Scientist: The target is an HxlR family transcriptional regulator from Bacteroidota: MNTYKRKTPEDLNCGITLFTKVLGGKWKPCIVDLIHNGYQRPSEIHRQLSSATPRVVDIQLSELEEYGIVSKKVQDGFPLRVDYSLTEMGLSILPIIYAMDRWGVARAEQIKEVHSKRELTANNFSLTE

The starting nanobody is: EVQLVESGGGLVQPGGSLRLSCAASGFSVSRYSVGWFRQAPGQEREFVAWISGRYGITNYSDSAKGRFTISRDNAKNTVYLQMNSLKPEDTGVYFCAKYVLLGRSTASADSWGQGTQVTVSS

Colleague: Every structure and outcome here is a model's prediction, with nothing measured at the bench.

Scientist: How does the nanobody change G103T fare? This CDR3 glycine only grazes target D101 and V105.

Colleague: It is predicted to be tolerated, without a gain, so the starting design remains our template. Threonine still brushes target D101, while hydrogen bonds from binder W50 to target N37 and binder D110 to target Y39 disappear.

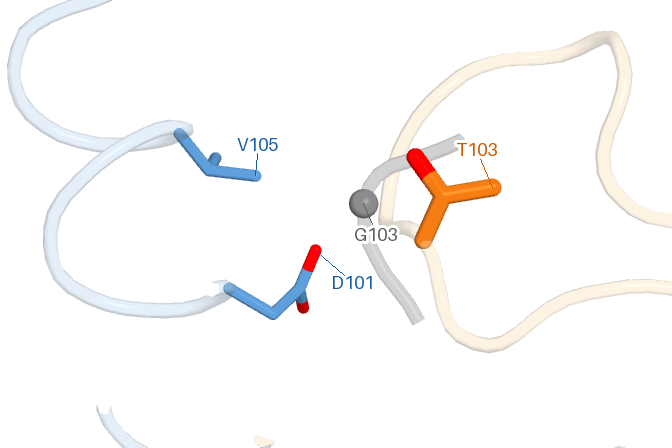
G103T near target D101 and V105, with the old side chain gray, the new one orange and target residues blue. In every panel, a dashed line is a polar contact in that particular model; some don't hold up in repeat predictions, and the text doesn't count them.

Scientist: What about K98L? That CDR3 lysine has only slight contact with target Y39.

Colleague: It is predicted to be very damaging and is dropped. The variant cannot be placed reliably on the target. So faint a contact doesn't explain the loss; perhaps lysine supports the loop's shape.

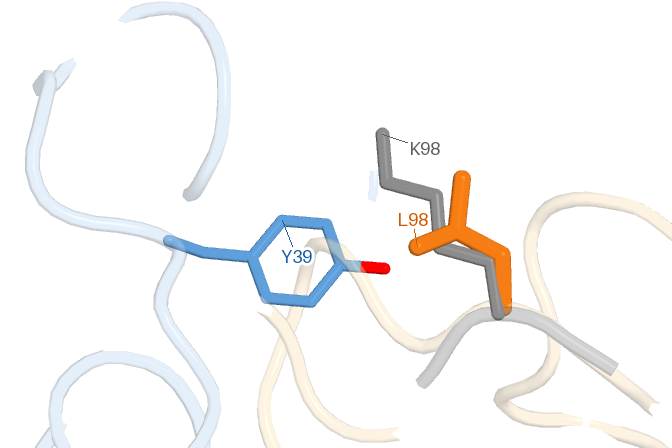
K98L laid onto the template's pose, near target Y39.

Scientist: And L102Y, where the CDR3 leucine just reaches target D101?

Colleague: It underperforms badly in silico, leaving the binding arrangement uncertain. A rigid aromatic ring may not fit where leucine does. The template stands.

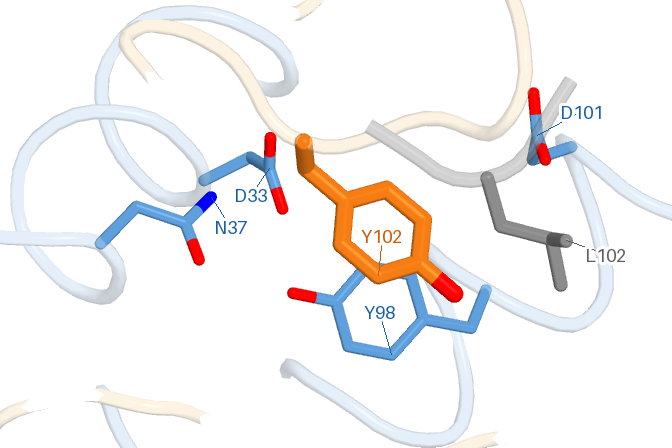
L102Y laid onto the template's pose, near target D33, N37, Y98 and D101.

Scientist: This round is K98I/L101Y. Binder K98 skims target Y39, and binder L101 rests against D33 in a target helix.

Colleague: The pair is predicted to impair binding severely and is set aside. No dependable complex emerges, and the lost charge can't be separated from the added bulk.

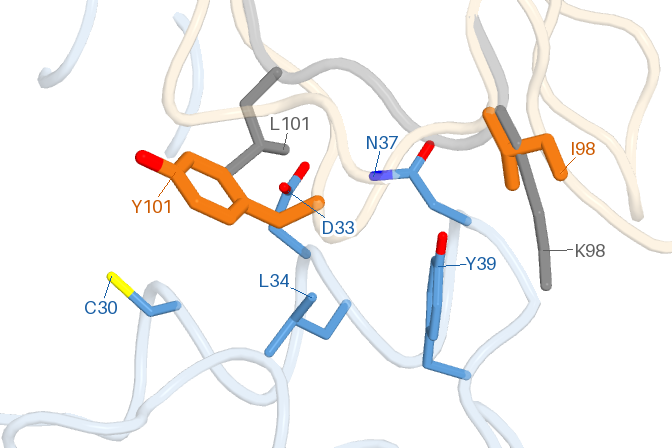
K98I/L101Y laid onto the template's pose, near target C30, D33 and Y39.

Scientist: In CDR1, R31 forms a salt bridge with target E44 and hydrogen-bonds to the target's G38 backbone, though it lies near positively charged target R81. What does R31L do?

Colleague: It falls far behind in silico, so arginine stays. Its placement is unclear, but leucine's side chain can make neither polar interaction, which probably outweighs any relief from repulsion.

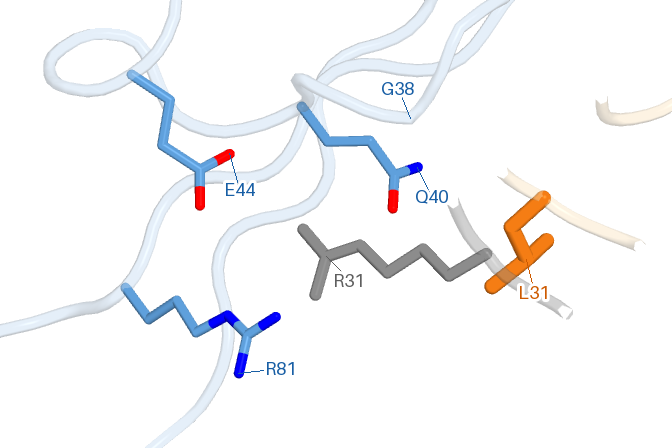
R31L with target G38, Q40, E44 and R81.

Scientist: How about G103H, at the glycine bordering target D101 and V105?

Colleague: That is predicted to be advantageous and becomes the template. Histidine lightly meets target Q48, and binder K98 now settles against target Y39. The benefit may come from a repositioned loop, since histidine itself touches so little.

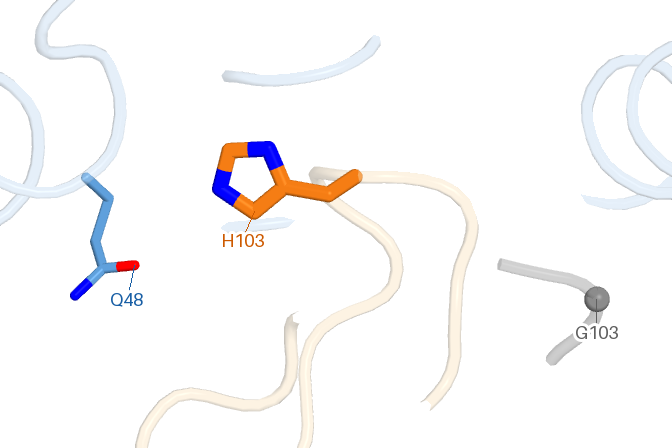
G103H near target Q48, with the earlier binder laid onto the new pose.

Scientist: Binder L101 now lies against target D33, Y98 and D101, with its backbone hydrogen-bonded to D33. What happens with L101R?

Colleague: The prediction is about level, so leucine is kept. Arginine only skims target D33, N37 and Q48, but a new bond from binder V100's backbone to target N37 may offset the lost contacts.

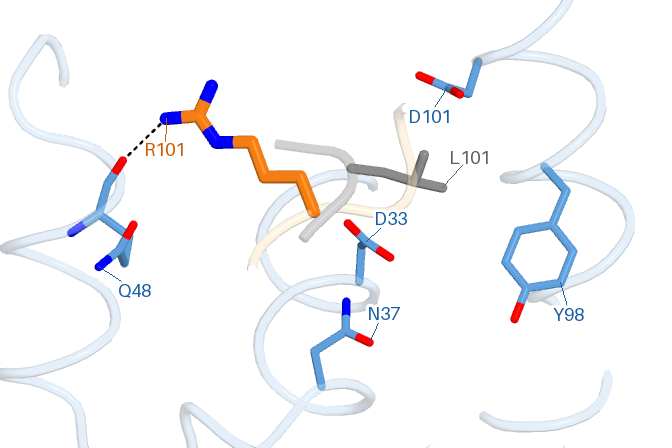
L101R with target D33, N37, Q48, Y98 and D101.

Scientist: And V100S/R104I in CDR3? The valine leans on target Y39, while the arginine scarcely reaches target D101.

Colleague: Together they are predicted to be highly damaging and are discarded. Without a trustworthy structure, this round can't distinguish reduced packing at 100 from lost charge at 104.

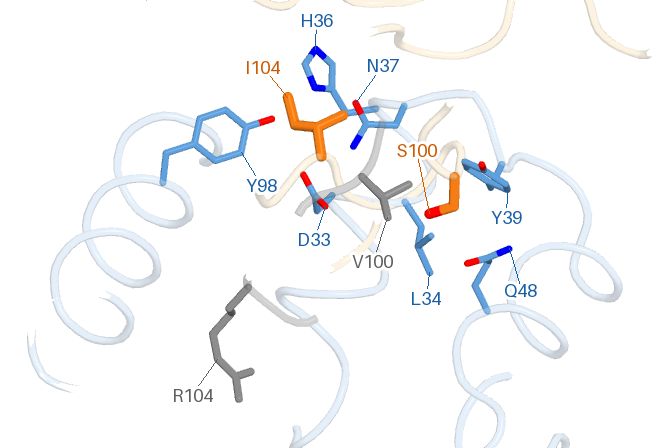
V100S/R104I laid onto the template's pose, near target N37, Y39 and Q48.

Scientist: What of R31Y? The arginine still holds target G38 and E44, close to target R41 and R81.

Colleague: It underperforms the template by a wide margin in silico and isn't retained. The complex is poorly defined. Tyrosine can donate a hydrogen bond, but lacks the positive charge that presumably suits E44.

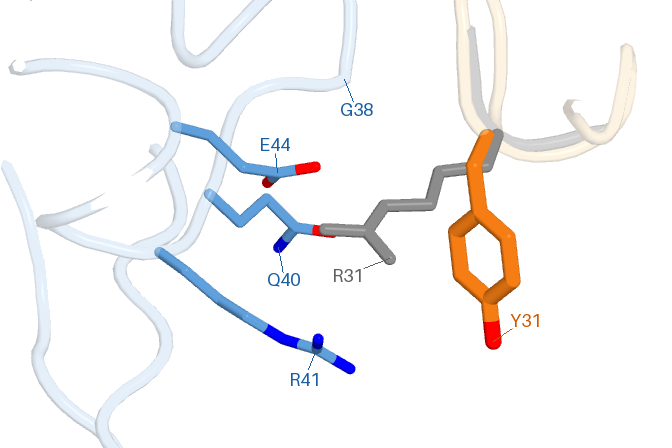
R31Y laid onto the template's pose, near target G38, Q40, R41 and E44.

Scientist: CDR3's Y99 makes only glancing contact with target N37. How does Y99I do?

Colleague: It is predicted to improve binding and joins G103H in the template. The backbones of binder I99 and V100 hydrogen-bond to target Y39 and N37 respectively, and binder L101 gains contact with target C30. The smaller, branched side chain probably helps the loop's backbone seat against the target.

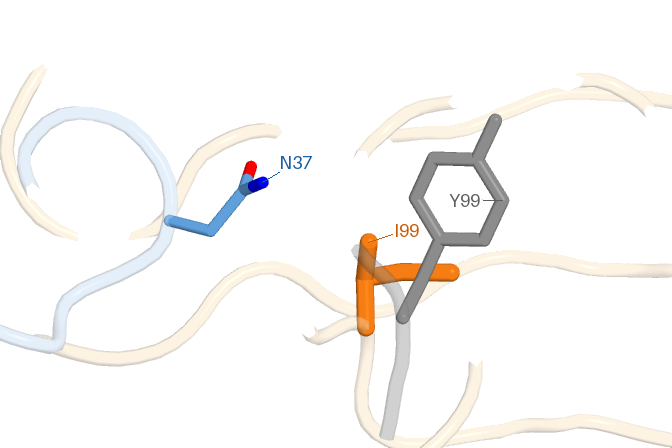
Y99I beside target N37.

Scientist: Binder R31 now hydrogen-bonds to target Q40, besides holding G38 and E44. What about R31S?

Colleague: A large loss is predicted, and the template is unchanged. No clear binding mode appears. Serine is polar, but likely too short to reach those partners, and it cannot form a salt bridge.

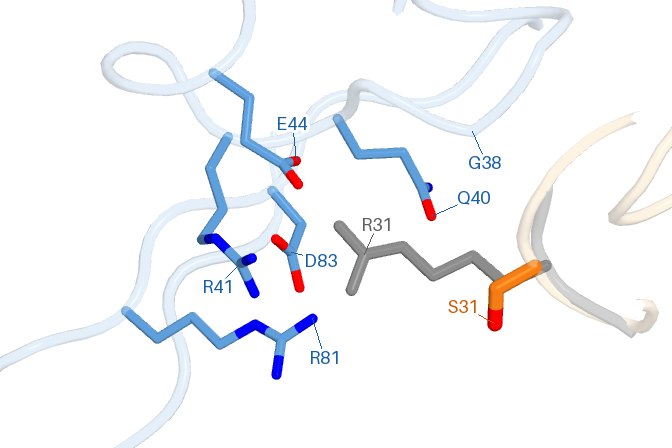
R31S laid onto the template's pose, near target G38, Q40 and E44.

Scientist: And V100M? The valine sits against target Y39 and Q48, its backbone bonded to target N37.

Colleague: Methionine is predicted to impair binding sharply, so valine stays. The variant's position is unresolved; the longer chain may crowd a space that suits something compact.

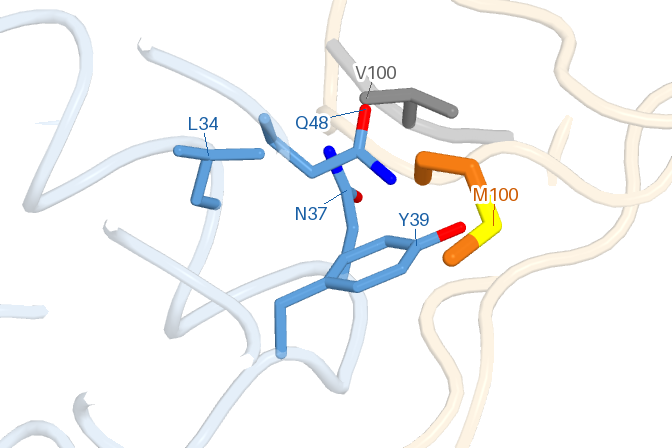
V100M laid onto the template's pose, near target N37, Y39 and Q48.

Scientist: Binder R104 lies near another positive charge, target R102. What does R104S bring?

Colleague: It is predicted to be tolerated but no better, and isn't carried forward. Serine grazes target D101 and V105. The like-charge pairing apparently costs little.

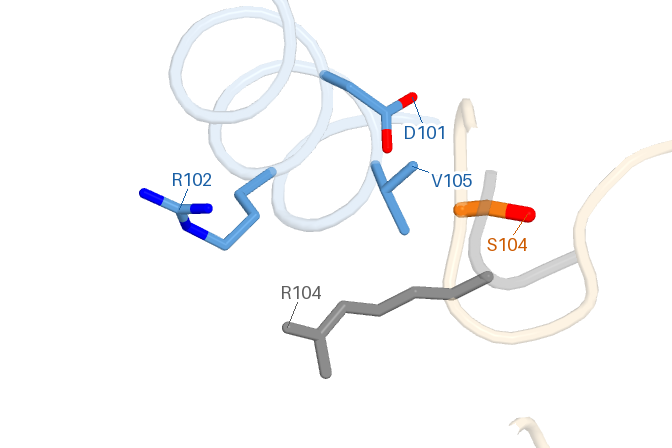
R104S with target D101, R102 and V105.

Scientist: Consider S33N/W50S. CDR1's S33 nestles against target N37, hydrogen-bonding through both backbone and side chain. CDR2's W50 covers target H36 and Y98.

Colleague: That pair does far worse in silico, so both originals remain. There is no reliable geometry to inspect. Asparagine could crowd N37, and serine gives up tryptophan's broad surface, but neither change is isolated.

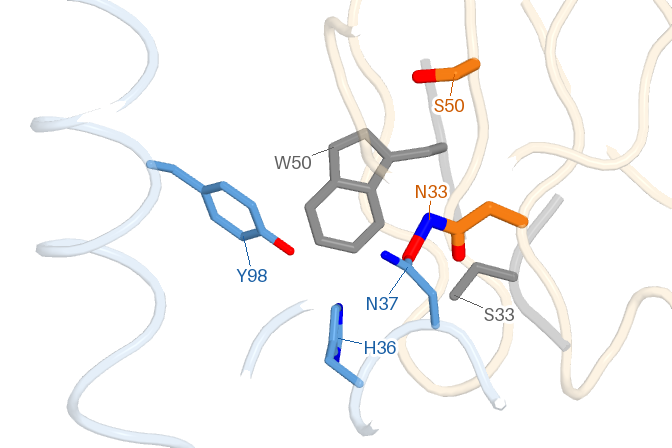
S33N/W50S with target H36, N37 and Y98.

Scientist: What about Y55F in CDR2? The tyrosine lies against target H36, L86 and L91 and hydrogen-bonds to L86's backbone.

Colleague: It is predicted to be severely damaging and is rejected. Its fit is uncertain, but phenylalanine lacks only the hydroxyl, suggesting that the bond to the target's strand matters.

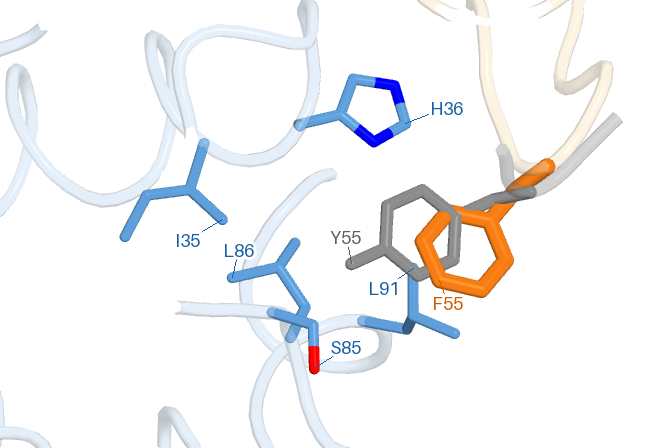
Y55F with target H36, L86 and L91.

Scientist: And V100S alone, replacing the valine that contacts target N37, Y39 and Q48?

Colleague: It roughly matches the template in silico, so valine is retained. Serine preserves the backbone bond to N37 and the contact with Y39, which binder D110 now also meets. That casts suspicion on R104I in the earlier pair, although the template has changed since.

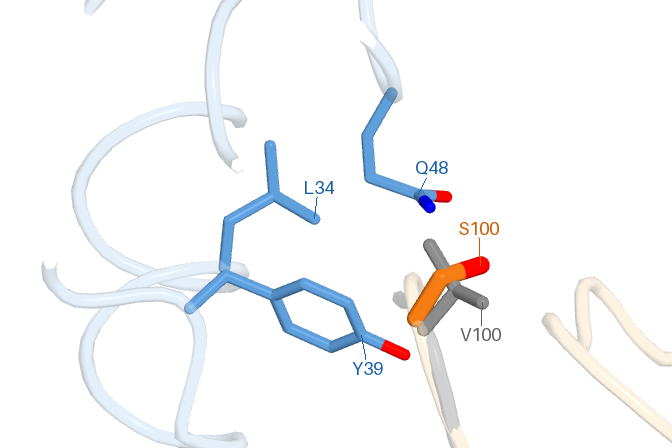
V100S with target L34, Y39 and Q48.

Scientist: How does R31L fare on this template, where arginine engages target G38, Q40 and E44?

Colleague: Again it is predicted to impair binding greatly, and is dropped. No convincing complex forms, so the altered CDR3 apparently cannot compensate for losing those polar contacts.

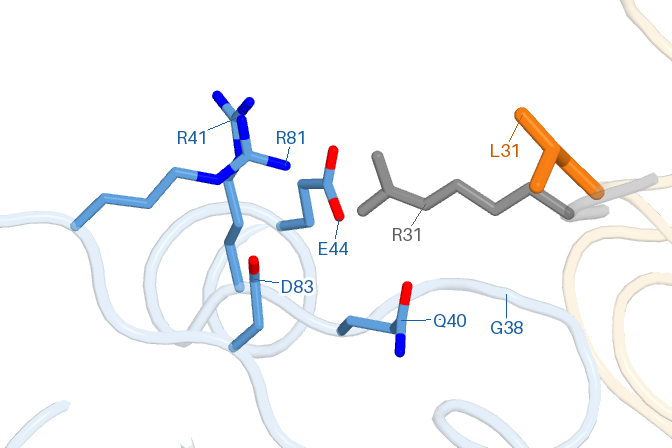
R31L with target G38, Q40, R41 and E44.

Scientist: What about R54T/H103T? CDR2's R54 brushes target Q40 and S85, and binder H103 now rests on target D101.

Colleague: The pair outperforms the template in silico and replaces it. Binder T54 only skims Q40, whereas T103 hydrogen-bonds to target D33 through backbone and side chain and fits against target Y98 and D101. That suits a small residue bearing both hydroxyl and methyl groups. Still, neither change can take sole credit, and threonine at 103 brought no gain in the starting design.

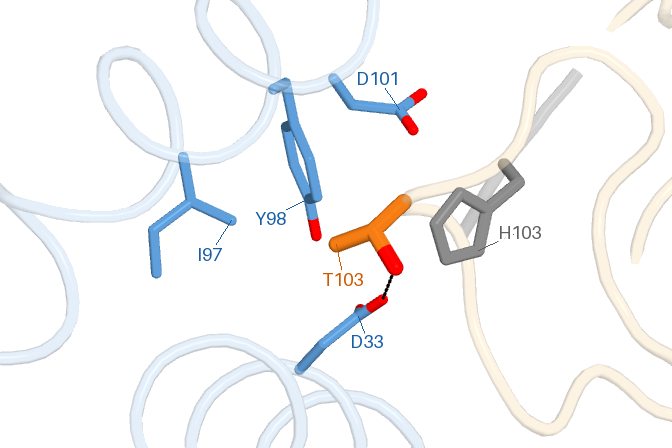
H103T with target D33, I97, Y98 and D101.

Scientist: Which design comes out best overall?

Colleague: The one carrying R54T/Y99I/G103T relative to the start. It is predicted to be far better than the starting nanobody, with moderate confidence in its interface: EVQLVESGGGLVQPGGSLRLSCAASGFSVSRYSVGWFRQAPGQEREFVAWISGTYGITNYSDSAKGRFTISRDNAKNTVYLQMNSLKPEDTGVYFCAKIVLLTRSTASADSWGQGTQVTVSS

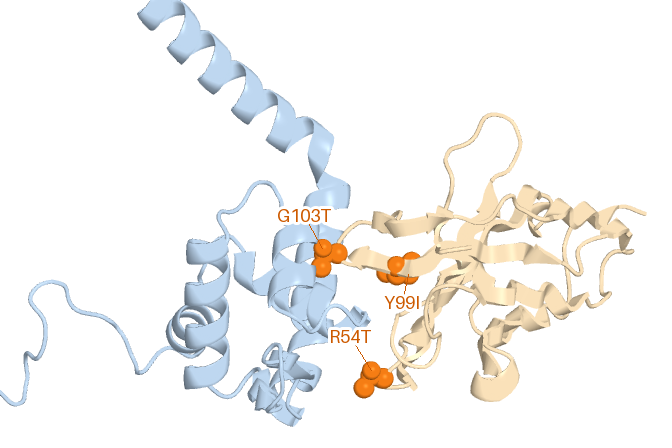
The whole final complex, with the target pale blue, the binder pale orange and side chains differing from the start as orange spheres.

Scientist: So what does this target want from a binder?

Colleague: The predictions favor a polar grip on the target's N37 to E44 stretch: binder R31 and Y32 engaging G38 and E44, and a small S33 bonded to N37. Around target H36, they favor binder S52 for hydrogen bonding and the aromatics W50 and Y55 for packing, with the tyrosine's hydroxyl reaching the backbone of target L86.

In CDR3, they favor isoleucine at 99 and a compact valine or serine at 100, whose backbones bond to target Y39 and N37. Leucines at 101 and 102 lie against the target's helices, and T103, introduced alongside T54, bonds to target D33. Arginine at binder 101 and serine at 104 appear acceptable.

They argue against trading the binder's R31 for a neutral residue, removing Y55's hydroxyl, making K98 aliphatic, enlarging 100 or 102, and the pairs S33N/W50S and V100S/R104I.